# How a Nanobody Meets an AsnC Family Transcriptional Regulator

## The Starting Pose

The target is a bacterial transcriptional regulator of the AsnC family, and the binder is a nanobody, a single antibody domain that reaches its target through three loops: CDR1, CDR2 and CDR3. No assay stands behind this account: a model computes every structure and predicts every effect on binding.

Target sequence: MAISAYALVRISPNKVKTVVQEARKIPGVKVVHPVTGPYDAIIYLEAADMKELGKVILAEIHGLDGVIDTTTCLVVEYD

Starting nanobody: QVQLVESGGGLVQPGGSLRLSCAASGSDFSKKAIGWYRQAPGKQRELVAHIANKHNTYYADSVKGRFTISRDNAKNTVYLQMNSLKPEDTAVYYCNEIEWFLKIGDKYIGEPGDSWGQGTQVTVSS

A model of the two together, with the target as the first chain:
Amino acid sequence: MAISAYALVRISPNKVKTVVQEARKIPGVKVVHPVTGPYDAIIYLEAADMKELGKVILAEIHGLDGVIDTTTCLVVEYD
Amino acid sequence: QVQLVESGGGLVQPGGSLRLSCAASGSDFSKKAIGWYRQAPGKQRELVAHIANKHNTYYADSVKGRFTISRDNAKNTVYLQMNSLKPEDTAVYYCNEIEWFLKIGDKYIGEPGDSWGQGTQVTVSS
Repeated sequence: MAISAYALVRISPNKVKTVVQEARKIPGVKVVHPVTGPYDAIIYLEAADMKELGKVILAEIHGLDGVIDTTTCLVVEYD
Repeated sequence: QVQLVESGGGLVQPGGSLRLSCAASGSDFSKKAIGWYRQAPGKQRELVAHIANKHNTYYADSVKGRFTISRDNAKNTVYLQMNSLKPEDTAVYYCNEIEWFLKIGDKYIGEPGDSWGQGTQVTVSS
């Protein structure tokens, strides 16, 4: 069962454009928006499961030069 | 496969310091996230700190401000500098790869690699 998530990303000020451009190339990343507020970008991701999501966040997102920290918000369905 | 060996444990008085070493063999060490875990008698093993890429670290609340994780990729080694040690820090300390890790809200979830070394004993007592 696939899952969807938003990653709230803090980025070094002079790296935001580069991080956004590179993050859009990562498989599973569907949308990347630089934003105002306490975070510098919001990334919408889809993954097959929590393990895949955690690998992408740890290896691919945190591997981008300038990424300081992330917090992940899982999409929940209220039916 | 990466093989990890822990060292640097010992007996120390409260307030003292120790530096633990996690030596690795194998290729691509610089791209692997490494965590330090500890297990006190009768308790579950817990993550103490991890270092992902060279700039990303995490610390459990119980050690934040006192412990520092670092890595030296030229020596294939990850270090845990433990300062201001307390009796509550007494445990066997293990290093392992971090298979995956997420911060979801204020919760941390993830899994270590499947195999564990022998660990290194840290004892803090007067």

Residues are numbered sequentially along each chain, not by an antibody scheme. In the starting pose, CDR3 does most of the work. The binder's Glu99 pairs its negative charge with the target's Lys51-Lys55 helix at Lys55, and Trp100 lies over the same helix. Leu102 fills a greasy pocket lined by the target's Met50, Leu53 and Ile57, while Ile104 rests on Leu74 in a neighboring strand. In CDR1, Ala33 touches the target's Leu58. In CDR2, the side chains of Asn53 and Asn56 hydrogen-bond to the backbone of His62 and Ile68.

Each mutant below starts from the template, the best design so far.

## All Three Loops at the Helix

I'd call p.Lys31Arg with p.Ala52Leu and p.Phe101Trp a predicted winner for binding the target, and the template now carries all three. Position 31 in CDR1 has no steady contact before or after. In CDR2, Ala52 only grazes Leu58, whereas Leu52 covers Leu58 and His62. In CDR3, Phe101 makes slight contact, while Trp101 lies against Ile57, Leu58 and His62, with a backbone hydrogen bond to Gly54. The larger side chains at 52 and 101 plausibly help by covering more greasy surface, but the substitutions are not separated.

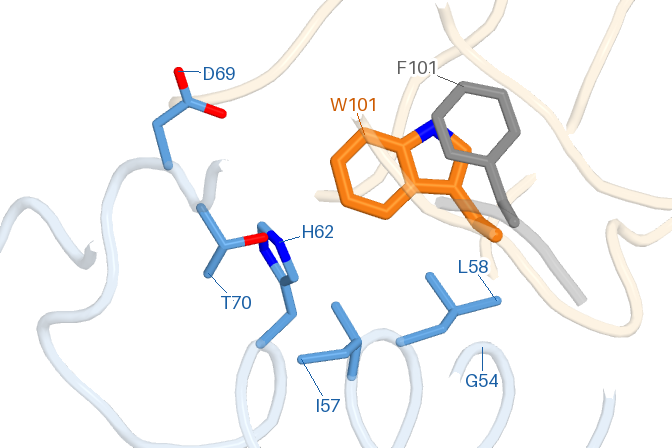
p.Phe101Trp near target residues Gly54, Ile57, Leu58 and His62, with the old side chain in gray, the new one in orange and the target in blue. Dashes in these pictures mark polar contacts in a single prediction; only those that persist from model to model count as bonds in the text.

Regarding the target, the p.Leu102Ile and p.Lys107Tyr mutant is predicted to be a worse binder than the template, which stays as it was. Ile102 keeps every contact of Leu102 in the CDR3 pocket: Met50, Leu53, Gly54, Ile57 and Thr72. Position 107, farther along the loop, has no steady contact with either residue. The contacts don't explain the drop.

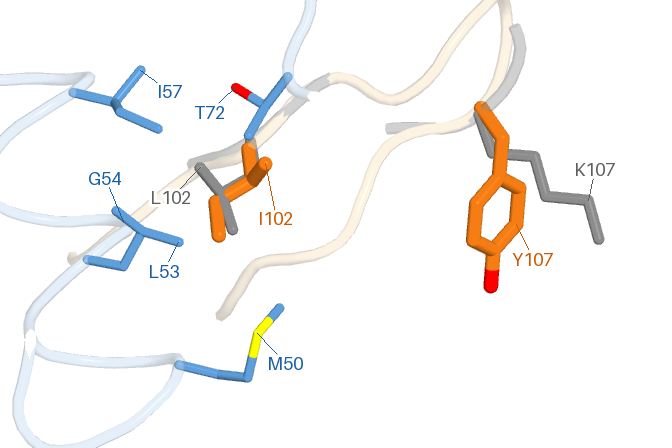
p.Leu102Ile and p.Lys107Tyr, with target residues Met50, Leu53, Ile57 and Thr72.

The mutant with p.Leu52Tyr, p.Asn53Lys and p.Ile104Asp is a far weaker predicted hit than the template, so none is kept. In the template, Leu52 covers Leu58 and His62, Asn53 sits loosely near Ile68, and Ile104 rests on Leu74. The model can't settle on a reliable placement for the mutant. One likely reason is that Asp104 sets a charge against greasy Leu74, though its companions may contribute.

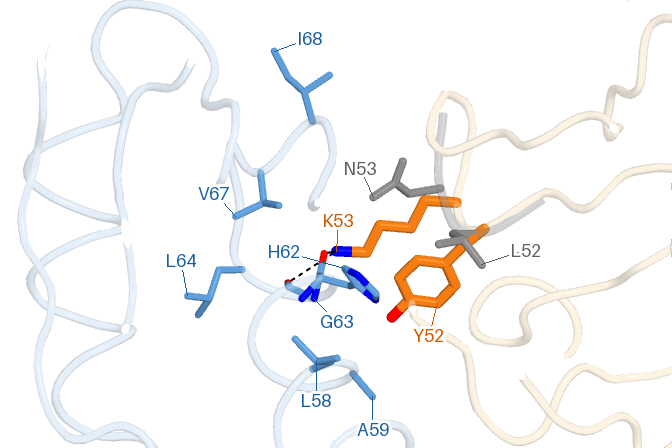
p.Leu52Tyr and p.Asn53Lys, near target residues Leu58, His62 and Ile68.

## The Lysine-Facing Edge of CDR3

Looking at p.Glu99Asn with p.Trp100Glu, the predicted binding verdict is strongly unfavorable, and the template is unchanged. Before the substitutions, Glu99 forms salt bridges with Lys51 and Lys55, and Trp100 spreads over Lys51, Gly54 and Lys55. Afterward, no dependable pose remains. Glu100 still offers a negative charge near the lysines, so the lost aromatic bulk may matter more there; the pair can't be untangled.

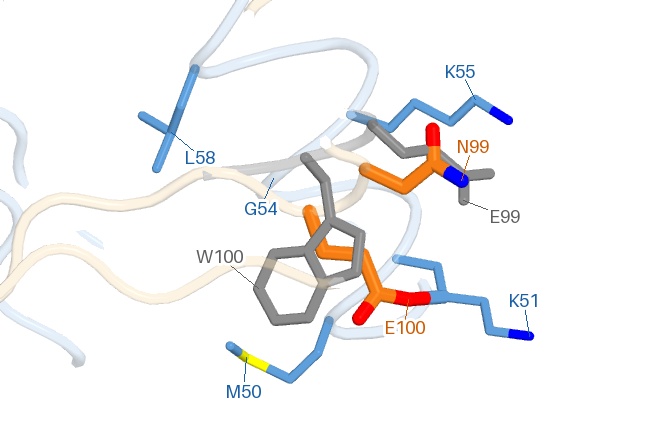
p.Trp100Glu and p.Glu99Asn beside target residues Lys51, Gly54 and Lys55.

## Around Leu58 and Leu74

I'd call p.Ala33Ile, p.Ile104Leu and p.Gly105Lys a clear predicted loser for binding the target, and the template holds. Ala33 is a small CDR1 residue against Leu58, Ile104 rests on Leu74, and Gly105 lies near Thr71 and Thr72. The mutant's interface can't be modelled with confidence. Added bulk at 33 and 105 could crowd the contact, but this mutant doesn't show which substitution is responsible.

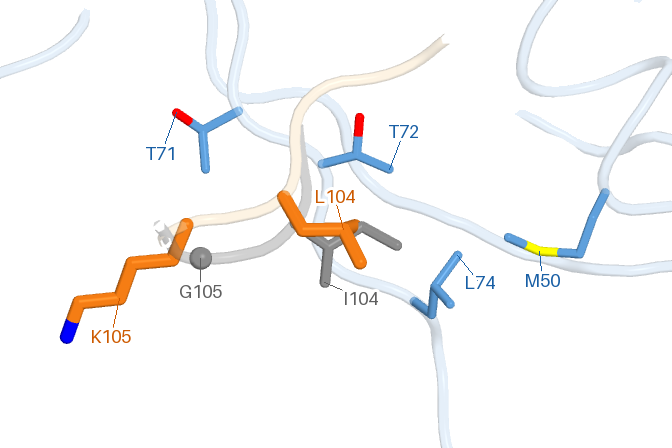
p.Ile104Leu and p.Gly105Lys, near target residues Thr71, Thr72 and Leu74.

## The Pocket and the Far End of CDR3

Regarding the target, the p.Thr57Ile, p.Ile98Leu and p.Leu102Ile mutant is predicted to be a better binder than the template, and all three substitutions carry forward. Position 57 in CDR2 has no steady contact, and 98 only grazes Leu58 either way. Ile102 still fills the pocket at Leu53, Ile57 and Thr72, but its contacts with Met50 and Gly54 lapse, as do the links from Asn56 and Lys103 to Asp69. The gain therefore isn't explained by contacts. Ile102 also appears in the weaker mutant with Tyr107, so its effect can't be read alone.

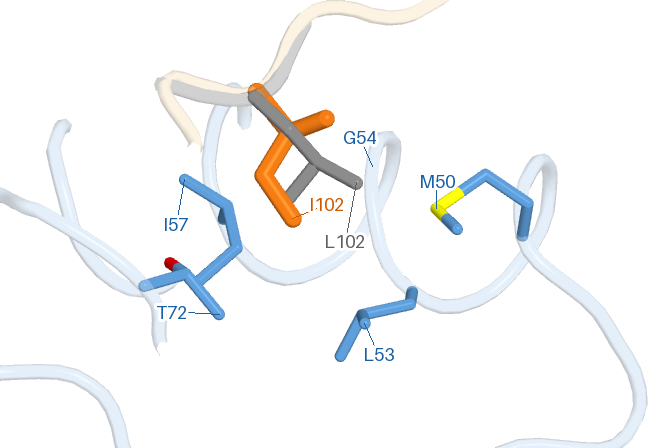
p.Leu102Ile in the pocket formed by target residues Leu53, Ile57 and Thr72.

The mutant with p.Ile109Leu and p.Glu111Gly is a stronger predicted hit than the template, and both substitutions are kept. Neither position, late in CDR3, touches the target before or after. Elsewhere, Asn56 and Lys103 again reach Asp69, and Ile102 again meets Met50. An indirect effect through the loop's shape is possible, but the contacts don't establish it.

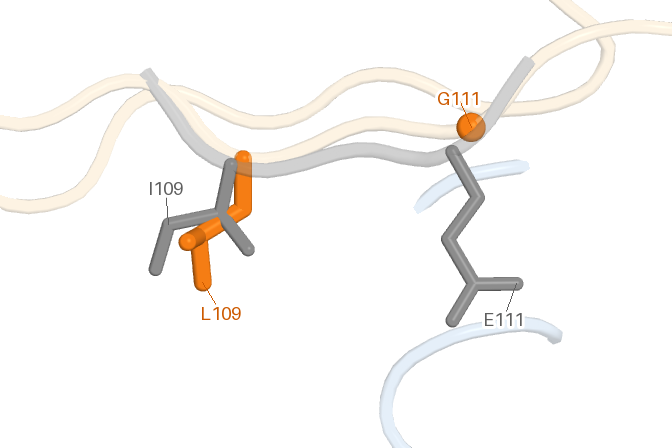
p.Ile109Leu and p.Glu111Gly, with no target residue close enough to be drawn.

## The Tip of CDR3

Looking at p.Glu99Tyr, p.Trp101Leu and p.Ile102Trp, the predicted binding verdict is strongly unfavorable, and the template stays. Glu99 bridges Lys51 and Lys55, Trp101 covers Ile57, Leu58 and His62, and Ile102 fills the pocket. With all three replaced, no trustworthy pose emerges. Tyr99 lacks the negative charge that suits two lysines, a probable part of the problem.

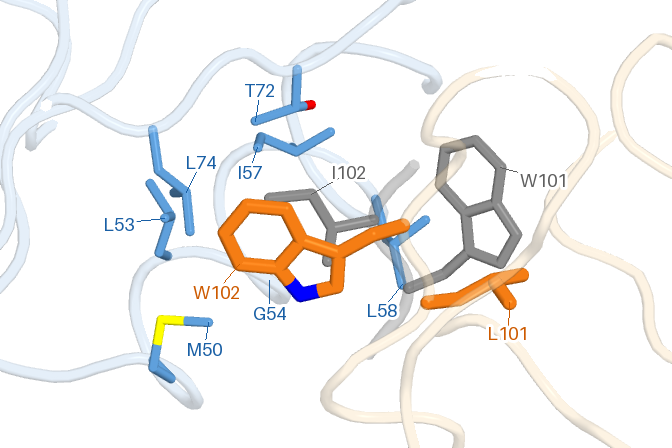
p.Ile102Trp and p.Trp101Leu among target residues Met50, Leu53, Ile57 and Leu58.

I'd call p.Arg31Lys, p.Glu99Met and p.Trp101Asn a marked predicted loser for binding the target; the template remains. Here Arg31 forms a salt bridge with the target's Asp65, Glu99 pairs with the two lysines, and Trp101 lies on Leu58 and its neighbors. The mutant loses a reliable pose. Lys31 keeps its positive charge, but Met99 has none to offer the lysines, which may contribute.

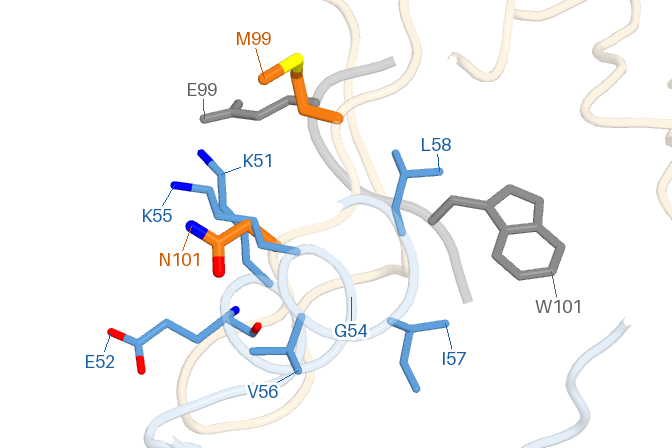
p.Trp101Asn and p.Glu99Met, laid onto the earlier design's pose near target residues Lys51, Lys55 and Leu58.

Regarding the target, the p.Trp100Pro, p.Ile102Tyr and p.Ile104Met mutant is predicted to be a far worse binder than the template, which is retained. Trp100 spans Met50 to Lys55, Ile102 fills the pocket, and Ile104 touches Met50 and Leu74. None of these contacts can be confirmed in the mutant. Pro100 lacks tryptophan's broad aromatic surface, one plausible cause among three changes.

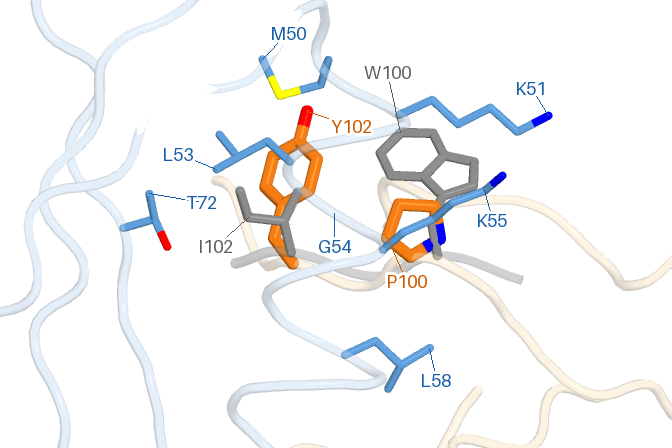
p.Ile102Tyr and p.Trp100Pro, laid onto the earlier design's pose near target residues Met50, Lys51 and Leu53.

## CDR2 and CDR3 Side by Side

The mutant with p.Leu52Gly, p.Trp101Phe and p.Ile102Leu is a far weaker predicted hit than the template, so nothing changes. Leu52 and Trp101 both cover Leu58 and His62, beside Ile102 in its pocket. The new pose is unreliable. Phe101 and Leu102 both occur in the starting design, whereas Gly52 has no side chain to cover Leu58, so it is a reasonable suspect, though not an isolated one.

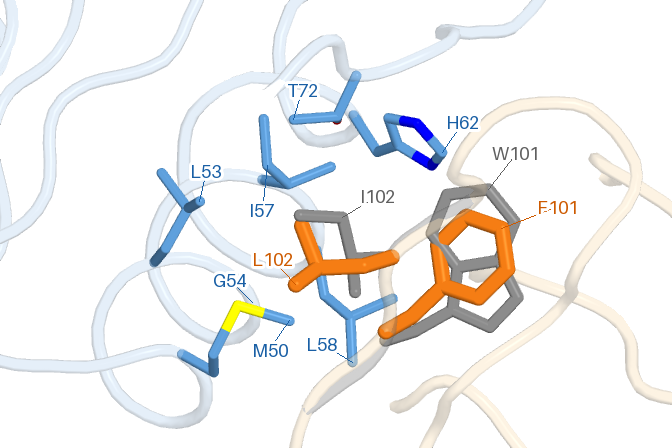
p.Ile102Leu and p.Trp101Phe, with target residues Leu53, Ile57, Leu58 and His62.

Looking at p.Leu52Tyr, p.Asn56His and p.Ile102Met, the predicted binding verdict is strongly unfavorable, and the template persists. Leu52 covers Leu58 and His62, Asn56 hydrogen-bonds to Asp69, and Ile102 fills the pocket. The mutant yields no pose worth trusting, and the contacts don't reveal which substitution costs most.

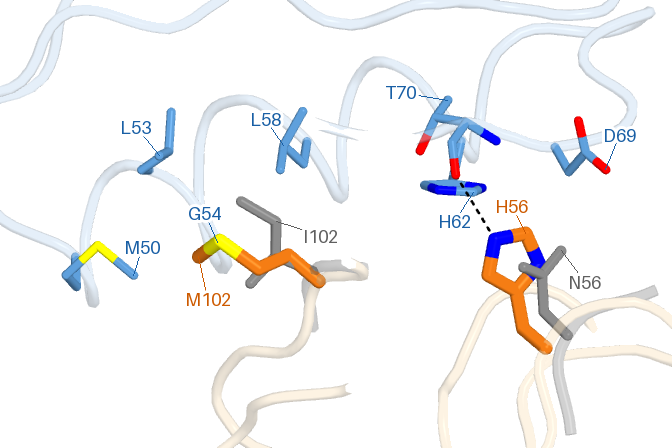
p.Ile102Met and p.Asn56His, near target residues Met50, Leu53 and Asp69.

I'd call p.Glu99Phe with p.Trp100Glu a heavy predicted loser for binding the target, and the template stands. Glu99 pairs with Lys51 and Lys55, while Trp100 spreads from Met50 to Lys55. Neither replacement can be placed reliably. The acid moves one position along and the tryptophan disappears; losing that broad ring may again hurt.

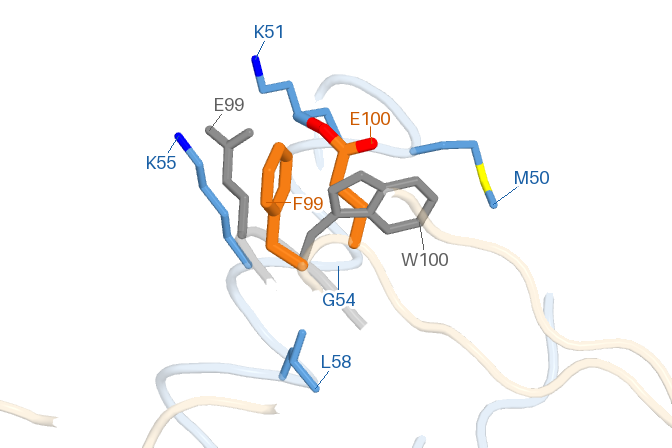
p.Trp100Glu and p.Glu99Phe beside target residues Lys51, Gly54 and Lys55.

Regarding the target, the p.Leu52Phe, p.Trp100Asn and p.Ile104Asn mutant is predicted to be a far worse binder than the template, which is unchanged. Leu52 covers Leu58 and His62, Trp100 lies over the helix, and Ile104 touches Met50 and Leu74. The model finds no dependable arrangement for their replacements. Polar Asn104 is a poor match for those greasy neighbors, a likely but unisolated cost.

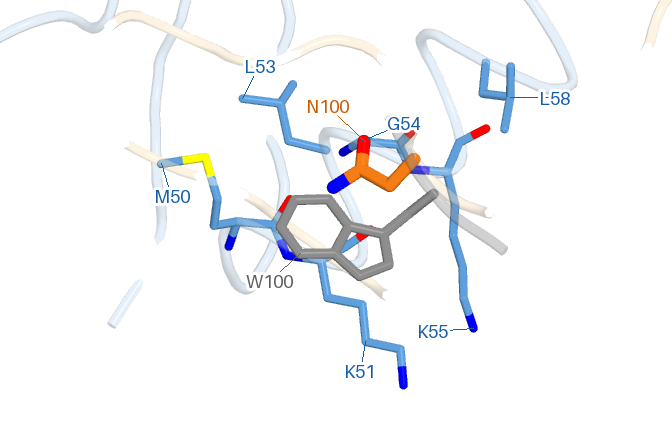
p.Trp100Asn, laid onto the earlier design's pose near target residues Met50, Lys51 and Lys55.

## CDR1 and the Outer Contacts

The mutant with p.Arg31Gln, p.Ala33Tyr and p.Trp101Phe is a far weaker predicted hit than the template, so none is adopted. This time the contacts remain readable. Tyr33 still meets Leu58, and Phe101 keeps its backbone bond to Gly54 but loses Ile57. Gln31 no longer holds Asp65, and the hydrogen bonds from Asn53 to the Ile68 backbone and from Asn56 to Asp69 vanish. Gln31 has no charge to pair with Asp65, which may explain part of the drop.

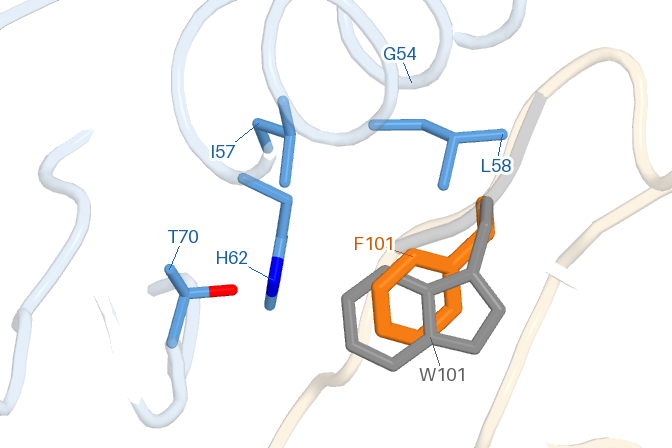
p.Trp101Phe against target residues Gly54, Ile57, Leu58 and His62.

Looking at p.Asn53Arg with p.Ile104Leu, the predicted binding verdict is strongly unfavorable, and the template is retained. Asn53's side chain hydrogen-bonds to the Ile68 backbone, and Ile104 touches Met50 and Leu74. No firm pose survives. Arg53 is larger and charged, so it may not fit asparagine's place, but Leu104 changes too.

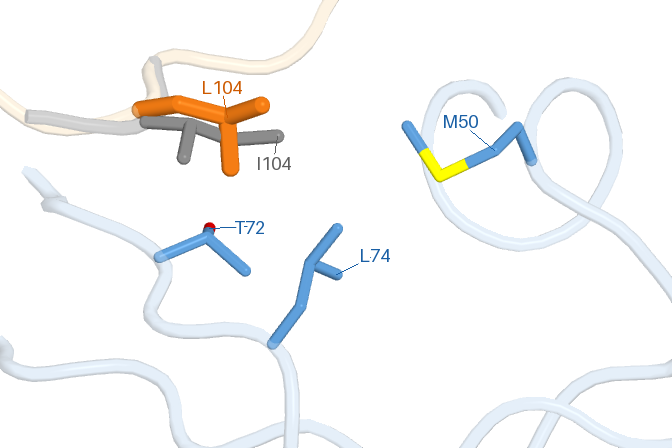
p.Ile104Leu near target residues Met50, Thr72 and Leu74.

The overall best is the mutant that adds p.Ile109Leu and p.Glu111Gly, predicted to be far better than the starting design.

Final nanobody: QVQLVESGGGLVQPGGSLRLSCAASGSDFSRKAIGWYRQAPGKQRELVAHILNKHNIYYADSVKGRFTISRDNAKNTVYLQMNSLKPEDTAVYYCNELEWWIKIGDKYLGGPGDSWGQGTQVTVSS

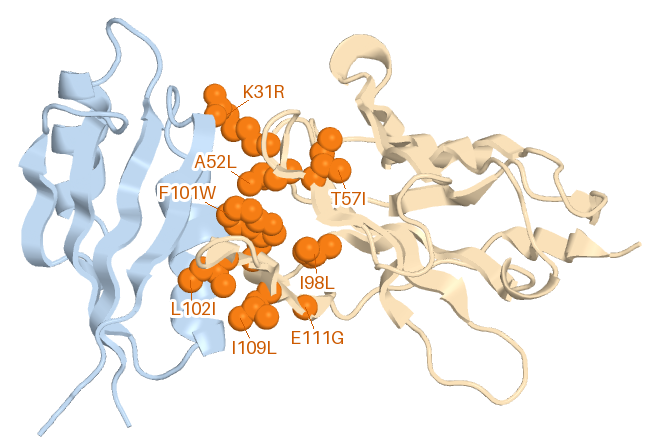
The whole final complex, with the target in pale blue, the binder in pale orange and the side chains that differ from the start as orange spheres.

## What This Target Wants from a Binder

The predictions favor a CDR3 that combines charge, aromatic bulk and grease. Position 99 favors glutamate, facing Lys51 and Lys55; every uncharged replacement falls in a far weaker mutant. Position 100 favors tryptophan over the helix, and 101 favors tryptophan across Ile57, Leu58 and His62. Position 102 wants a compact greasy side chain: leucine and isoleucine both appear in successful templates, while their ranking stays unclear. Isoleucine suits 104, near Met50 and Leu74; polar, charged and even other greasy replacements appear only in far weaker mutants.

Around this core, the predictions favor leucine at 52, small alanine at 33, and asparagines at 53 and 56 for hydrogen bonding. Arginine at 31 can pair with Asp65. Lys103, never varied, reaches Asp69 and shares a backbone bond with Thr72.

The model advises against removing the acid at 99, trimming the tryptophans, or placing polar groups at 104. These cautions stay provisional, because every mutant combines substitutions. The gains that arrive with changes at 57, 98, 109 and 111 also show that predicted improvement can come without a new contact at the changed residue.